# Fitting a minibinder to TipA

A tyrosine on one of the target's helices offers an aromatic ring and a hydroxyl group at a site rich in charged side chains. The target is TipA, a bacterial helix-turn-helix transcriptional activator, and the binder is an 89-residue design with two helices joined by an acidic loop.

Target sequence: MATYTIREVAQRFHVQTSTLRYYEDQGLLCDVERDDAGRRVYTDSHIGRLEAIACFKHAGMSIDELKRFFAYEKDERAHIADMLELLESRHQAILKQRAALEEAYMHVLRKLHLYRDIQHSIETGAPYPDWANYDGKDFRADDQ

Starting binder: SRELRRQLLRELLQERAEVAQAKAQFLAQAREFDQRYFGDDDDDDDDDPEGRLKYELAARFIEKVEQVEDQFNRILDDLDDQIARARRR

Folding the sequences together gives this model.
Amino acid sequence: MATYTIREVAQRFHVQTSTLRYYEDQGLLCDVERDDAGRRVYTDSHIGRLEAIACFKHAGMSIDELKRFFAYEKDERAHIADMLELLESRHQAILKQRAALEEAYMHVLRKLHLYRDIQHSIETGAPYPDWANYDGKDFRADDQ
Amino acid sequence: SRELRRQLLRELLQERAEVAQAKAQFLAQAREFDQRYFGDDDDDDDDDPEGRLKYELAARFIEKVEQVEDQFNRILDDLDDQIARARRR
Repeated sequence: MATYTIREVAQRFHVQTSTLRYYEDQGLLCDVERDDAGRRVYTDSHIGRLEAIACFKHAGMSIDELKRFFAYEKDERAHIADMLELLESRHQAILKQRAALEEAYMHVLRKLHLYRDIQHSIETGAPYPDWANYDGKDFRADDQ
Repeated sequence: SRELRRQLLRELLQERAEVAQAKAQFLAQAREFDQRYFGDDDDDDDDDPEGRLKYELAARFIEKVEQVEDQFNRILDDLDDQIARARRR
């Protein structure tokens, strides 16, 4: 069974050692044993838990939501509906984030097409383009 | 009305970009502060009162950073809701 020091784990996850101790105090990391010198000993099970924490935080879960999710996990038969509600809430939030990103992407494409046509106008004397002809247009297919 | 909807959507996207940038700047500053003042934390904290105090201060700092990050995330979620509504109109 592979074991890791707190410094090795902190470097792997790009966090401070105090963050790992904080996760332990908050109950996000459990069963962290100590060696003869009193140093924390992490296992592959802890690596897997930290990967889950990182994934859920990237999905926008707060530390309090993580604490609730992992507490539910200890008694999931009693809490399966609560776990699903929490995950469905994040699912809906992610769908809205994706939609907002798509709108931002479409706006960037409109500007890109406008400024390419401005460049062409300056280089060739072609008529100067009007933003009104780009505003609201869908250029996603043209980017191919 | 359609032009007004597009104008509202652009304003919401600009605000979203500004809030996202403010969040990223806050987290970068928080990370640098954490590294500067708490980066050499001792693993053997239970036997050293000064080391325990240093950790307790780091933990309070981490908790505050998490609270502020959550506040930014709530603002972004609200802006994303407004953007979704503006798209449907």

Every structure and binding effect here is computed, and none is measured. Each variant is made from the best design so far, the incumbent, and compared with it.

## D41S, E69R and A84V

What happens with D41S in the loop and E69R and A84V in helix 2?

Prediction: Affinity is higher, and this variant becomes the incumbent. Ser41 gives up a salt bridge to the target's Arg21, and Arg69 trades its bridge to the target's Lys57 for contact between like charges. Val84 reaches the target's Lys96, which alanine did not. That added nonpolar contact may help, but no change can be credited separately.

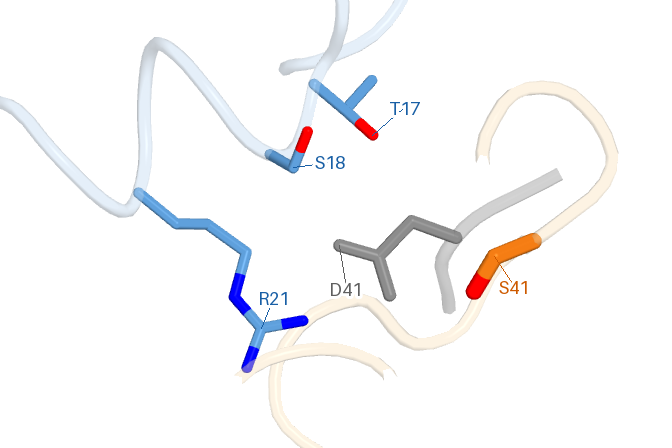
D41S near the target's Thr17, Ser18 and Arg21, with the old side chain gray, the new one orange and target residues blue. Dashes in these pictures mark polar contacts in a single prediction; the description keeps to bonds found in a majority of the models.

## L13A, D44W and D45E

How does L13A in helix 1 fare with D44W and D45E in the loop?

Prediction: A large loss, with no reliable binding geometry. Leu13 rests against the target's Glu103 and Ala104, while both aspartates skim target arginines. Shrinking the leucine or putting a bulky ring in the loop could be responsible.

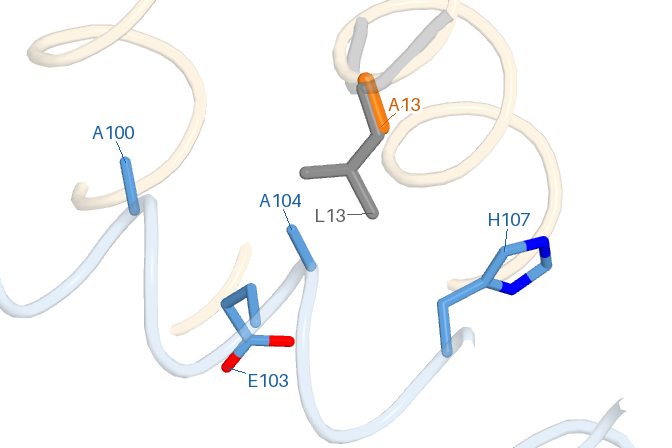
L13A on the incumbent's pose, near the target's Ala100, Glu103, Ala104 and His107.

## D80A

What does D80A do in helix 2?

Prediction: Affinity is far lower. Asp80 lies against the target's Lys96, Gln97 and Ala100, and with alanine the complex becomes uncertain. Both its shape and its negative charge near the lysine may matter.

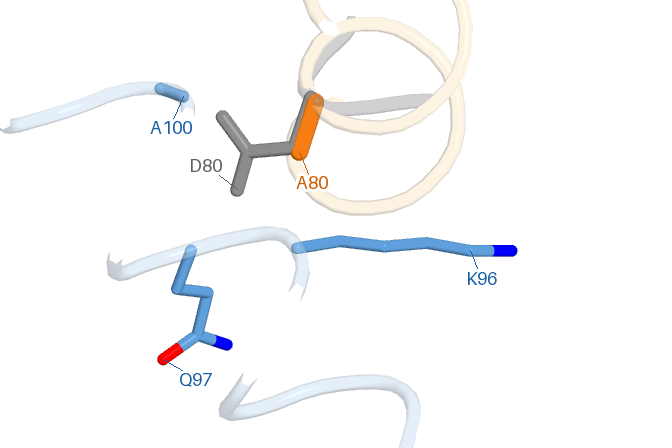
D80A on the incumbent's pose, near the target's Lys96, Gln97 and Ala100.

## D34M, E63D and R88S

What follows from D34M in helix 1 with E63D and R88S in helix 2?

Prediction: The set is very harmful, leaving no dependable pose. Asp34 grazes the target's Gln16 and Ser18, Glu63 leans on its Tyr22, and Arg88 has no lasting partner. Shortening residue 63 may weaken the tyrosine contact, though it is not tested alone.

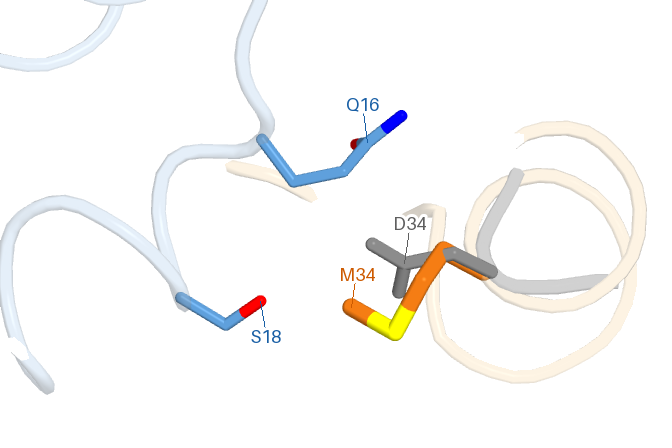
D34M on the incumbent's pose, near the target's Gln16 and Ser18.

## R88A

What about R88A, at the end of helix 2?

Prediction: The change is harmless but offers no clear gain, so the incumbent stays. Neither arginine nor alanine engages the target consistently here.

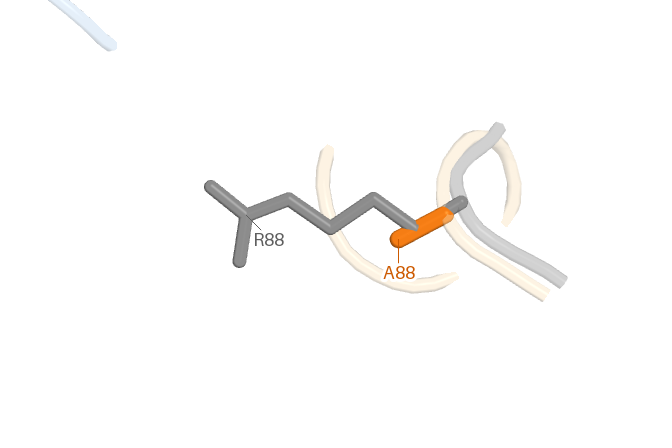
R88A, with no target residue close enough to draw.

## D45N, A59L and R87F

How does D45N in the loop combine with A59L and R87F in helix 2?

Prediction: Expected affinity falls steeply, and the binder's placement is unresolved. Phenylalanine cannot keep Arg87's salt bridge to the target's Glu103, a plausible cause. The other changes remove a charge near the target's Arg21 and add bulk beside its Tyr22.

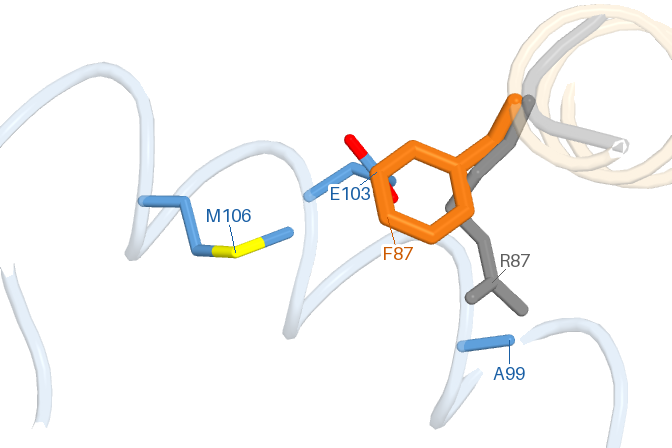
R87F on the incumbent's pose, near the target's Ala99, Glu103 and Met106.

## R6K, A59E and E66R

What comes of R6K in helix 1 with A59E and E66R in helix 2?

Prediction: A severe loss, without a convincing complex. Glu66 pairs with the target's Lys57 and touches its Ile63, so arginine may bring repulsion where there was attraction. In the incumbent, Arg6 and Ala59 only brush the target.

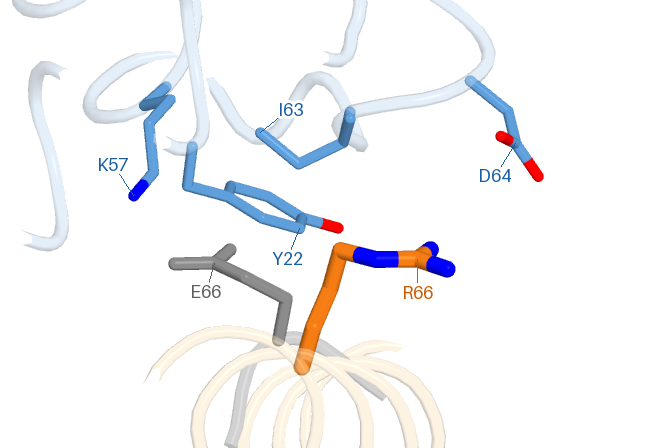
E66R on the incumbent's pose, near the target's Tyr22, Lys57, Ile63 and Asp64.

## D42S, E66M and D81E

How does D42S in the loop fare alongside E66M and D81E in helix 2?

Prediction: Affinity is much lower, and no pose stands out. The original residues form salt bridges to the target's Arg7, Lys57 and Lys96, respectively. Serine and methionine drop the charge, while glutamate moves it outward, and any of these could contribute.

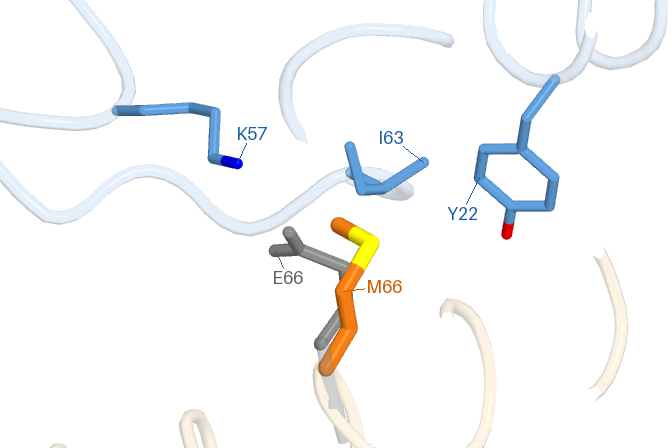
E66M on the incumbent's pose, near the target's Tyr22, Lys57 and Ile63.

## Y55D

What is the effect of Y55D in helix 2?

Prediction: It is expected to reduce affinity sharply, with no credible fit remaining. Tyr55 lies along the target's Ser18, Arg21 and Asp25, hydrogen bonding to Asp25 and to the backbone of Arg21 and Tyr22. Aspartate lacks the ring and hydroxyl, and may repel Asp25.

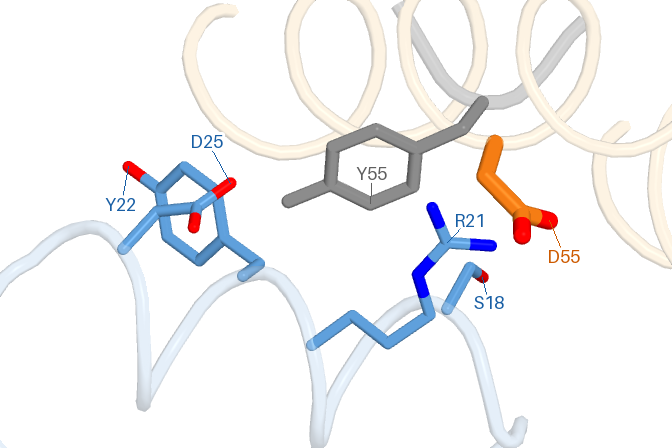
Y55D on the incumbent's pose, near the target's Ser18, Arg21, Tyr22 and Asp25.

## R6M, A59D and D80E

What if R6M in helix 1 joins A59D and D80E in helix 2?

Prediction: Together they are very harmful, and the docking is uncertain. Methionine removes a positive charge near the target's Asp135, and Asp59 adds a negative one beside its Tyr22. Glu80 keeps its charge but may be too long for the space Asp80 fills.

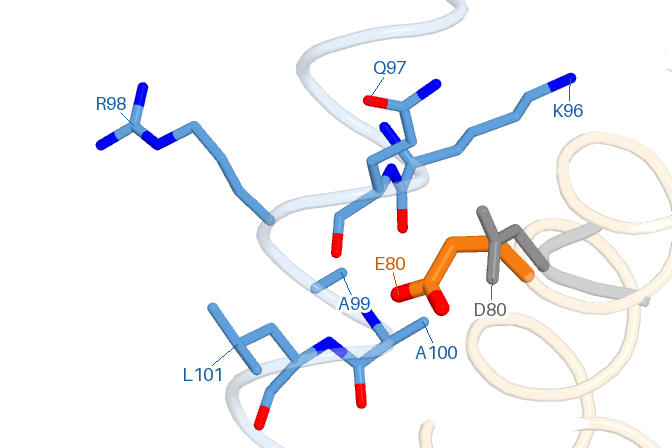
D80E on the incumbent's pose, near the target's Lys96 through Leu101.

## E63I

How does E63I fare in helix 2?

Prediction: Affinity drops greatly, and the pose is no longer trustworthy. Glu63 rests on the target's Tyr22. Although isoleucine might seem to suit a ring, it may lack the reach or polarity this spot favors.

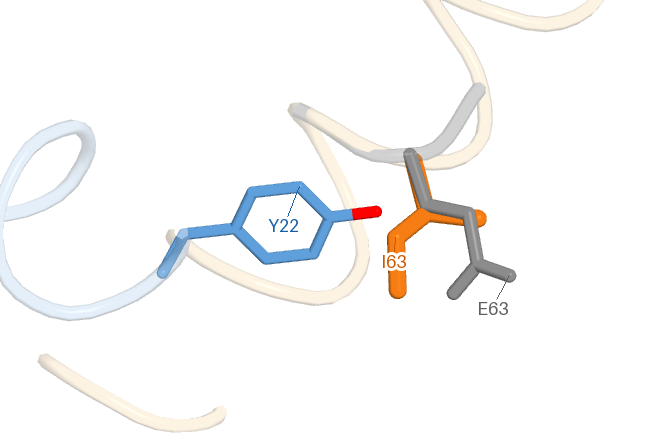
E63I on the incumbent's pose, near the target's Tyr22.

## S41L

What does S41L do in the loop?

Prediction: It is expected to enhance affinity, and this variant becomes the incumbent. Ser41 only skims the target's Arg7 and Thr17. Leu41 makes a backbone hydrogen bond to Thr17, and neighboring Asp42 gains one to the target's Arg21. Because these involve the backbone, leucine probably acts through the loop's shape.

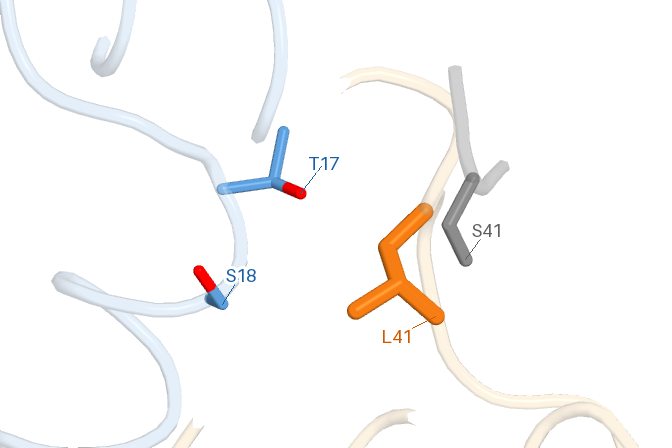
S41L near the target's Thr17 and Ser18.

## D34L, D46E and E56R

What follows from D34L in helix 1, D46E in the loop and E56R in helix 2?

Prediction: A large loss, with no settled binding mode. Asp34 just reaches the target's Gln16 and Ser18, and Asp46 and Glu56 have no regular partners. These sparse contacts do not explain the result.

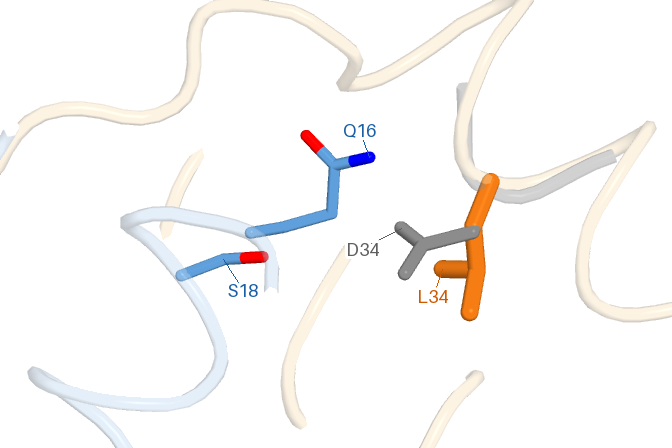
D34L on the incumbent's pose, near the target's Gln16 and Ser18.

## D34Q, L41N and D80Q

How do D34Q, L41N and D80Q fare, spread across both helices and the loop?

Prediction: Affinity is far lower, and the complex is poorly defined. Asn41 may disturb the backbone bond to the target's Thr17, Gln80 removes a charge near its Lys96, and Gln34 alters a marginal contact. Their effects cannot be separated.

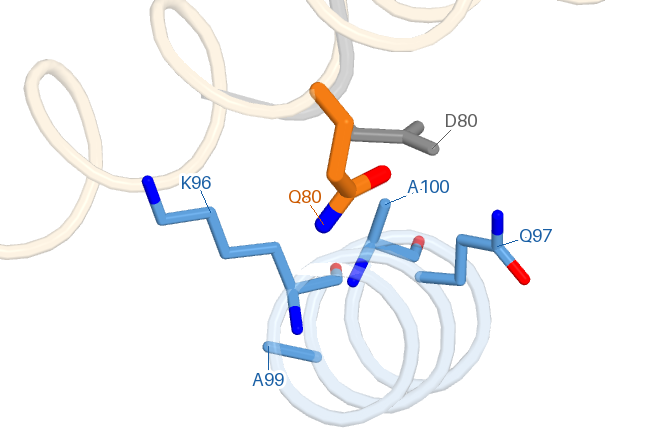
D80Q on the incumbent's pose, near the target's Lys96, Gln97, Ala99 and Ala100.

## R16F

What happens with R16F in helix 1?

Prediction: The change is very harmful, leaving the binder's position in doubt. Arg16 only grazes the target's Gln97, which explains little. A rigid ring may fit poorly where a flexible, charged chain sits.

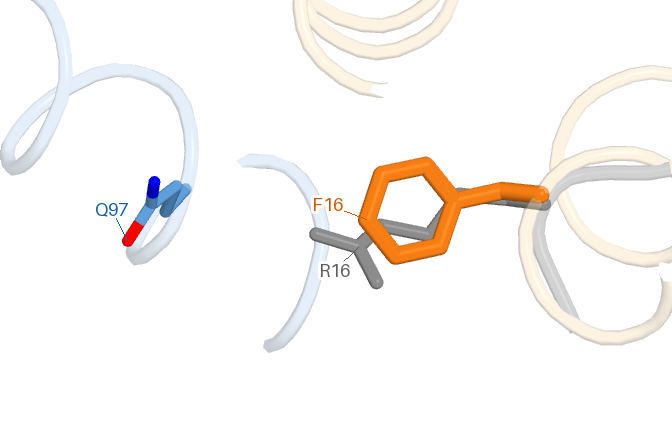
R16F on the incumbent's pose, near the target's Gln97.

## L9D

And L9D, also in helix 1?

Prediction: A steep loss, again without a reliable pose. Leu9 lightly contacts the target's Glu103. Aspartate could repel that glutamate or destabilize the binder's helix.

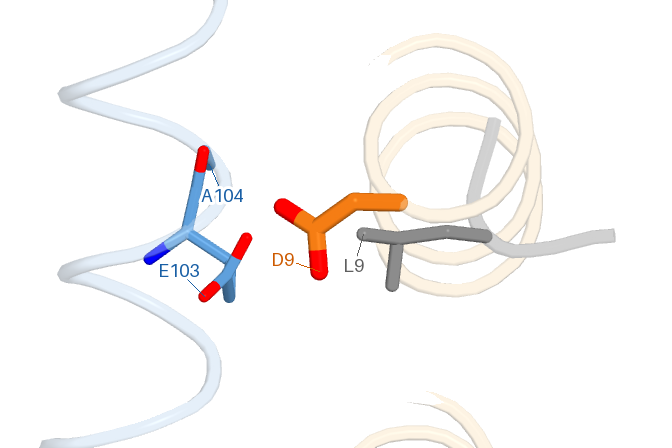
L9D on the incumbent's pose, near the target's Glu103 and Ala104.

## L4A, E32A and E63T

What comes of L4A and E32A in helix 1 with E63T in helix 2?

Prediction: Affinity is lower. Thr63 hydrogen bonds to the target's Tyr22, where glutamate simply rested, and positions 4 and 32 remain without stable partners. The binder's Asp46 gains a salt bridge to the target's Arg34, but Asp42 and Asp43 lose theirs to Arg7 and Arg40. This rearrangement may outweigh the new bonds.

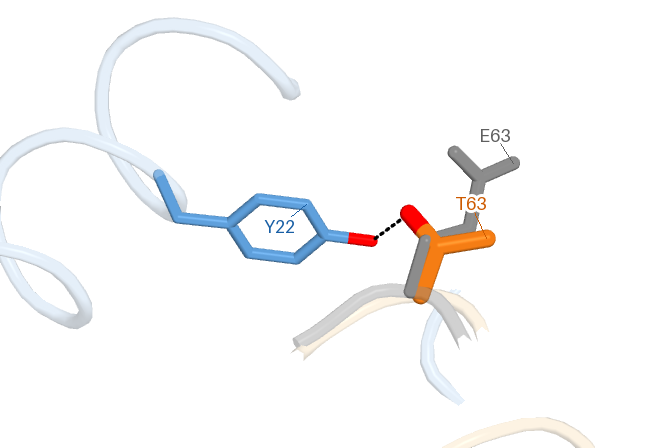
E63T beside the target's Tyr22.

## D46E

What does D46E do by itself in the loop?

Prediction: It is expected to reduce affinity. Unlike aspartate, Glu46 forms salt bridges with the target's Arg34 and Arg40. However, the backbone bonds from Leu41 and Asp42 disappear, as does Tyr55's contact with the target's Ser18. Despite new contacts elsewhere, the loop seems to shift into a less favorable position.

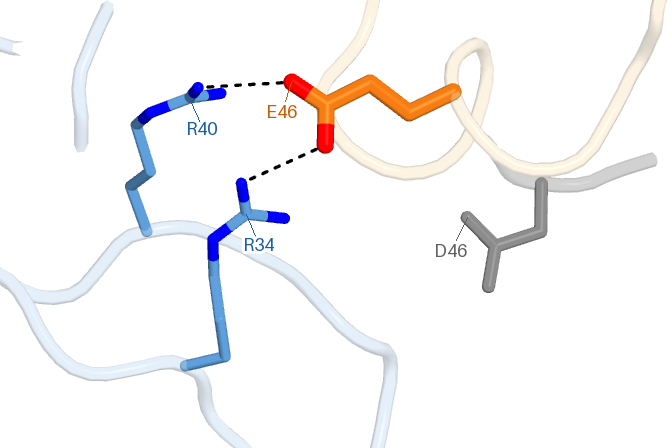
D46E near the target's Arg34 and Arg40.

## What the target asks of a binder

The best design carries D41L, E69R and A84V. Its predicted affinity is far higher than that of the start, and its interface is modelled with confidence.

Final binder: SRELRRQLLRELLQERAEVAQAKAQFLAQAREFDQRYFGDLDDDDDDDPEGRLKYELAARFIEKVEQVRDQFNRILDDLDDQIVRARRR

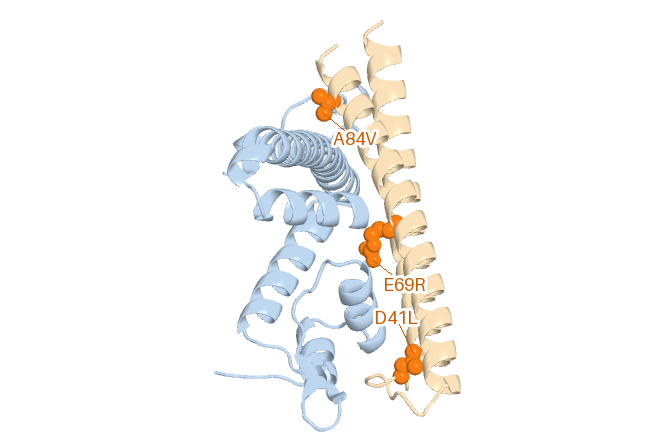
The final complex, with the target pale blue, the binder pale orange and side chains that differ from the start as orange spheres.

The predictions favor a hydrogen-bonding ring at binder position 55, glutamate at 63 against the target's Tyr22, and aspartate at 80 beside its Lys96. They also favor keeping Leu9 and Arg16, despite their light contacts. In the loop, leucine is preferred to serine at 41, with aspartates at 42 to 44 facing the target's Arg7, Arg34 and Arg40.

Less directly supported are nonpolar side chains at 13, 62, 83 and 84, acids at 66 and 81 opposite target lysines, and arginines at 6, 10 and 87 opposite target acids. Position 88 tolerates alanine.

The predictions argue against stripping polar groups from positions 63 and 80, putting acids at 9 or 55, and adding salt bridges at the expense of the loop's backbone hydrogen bonds.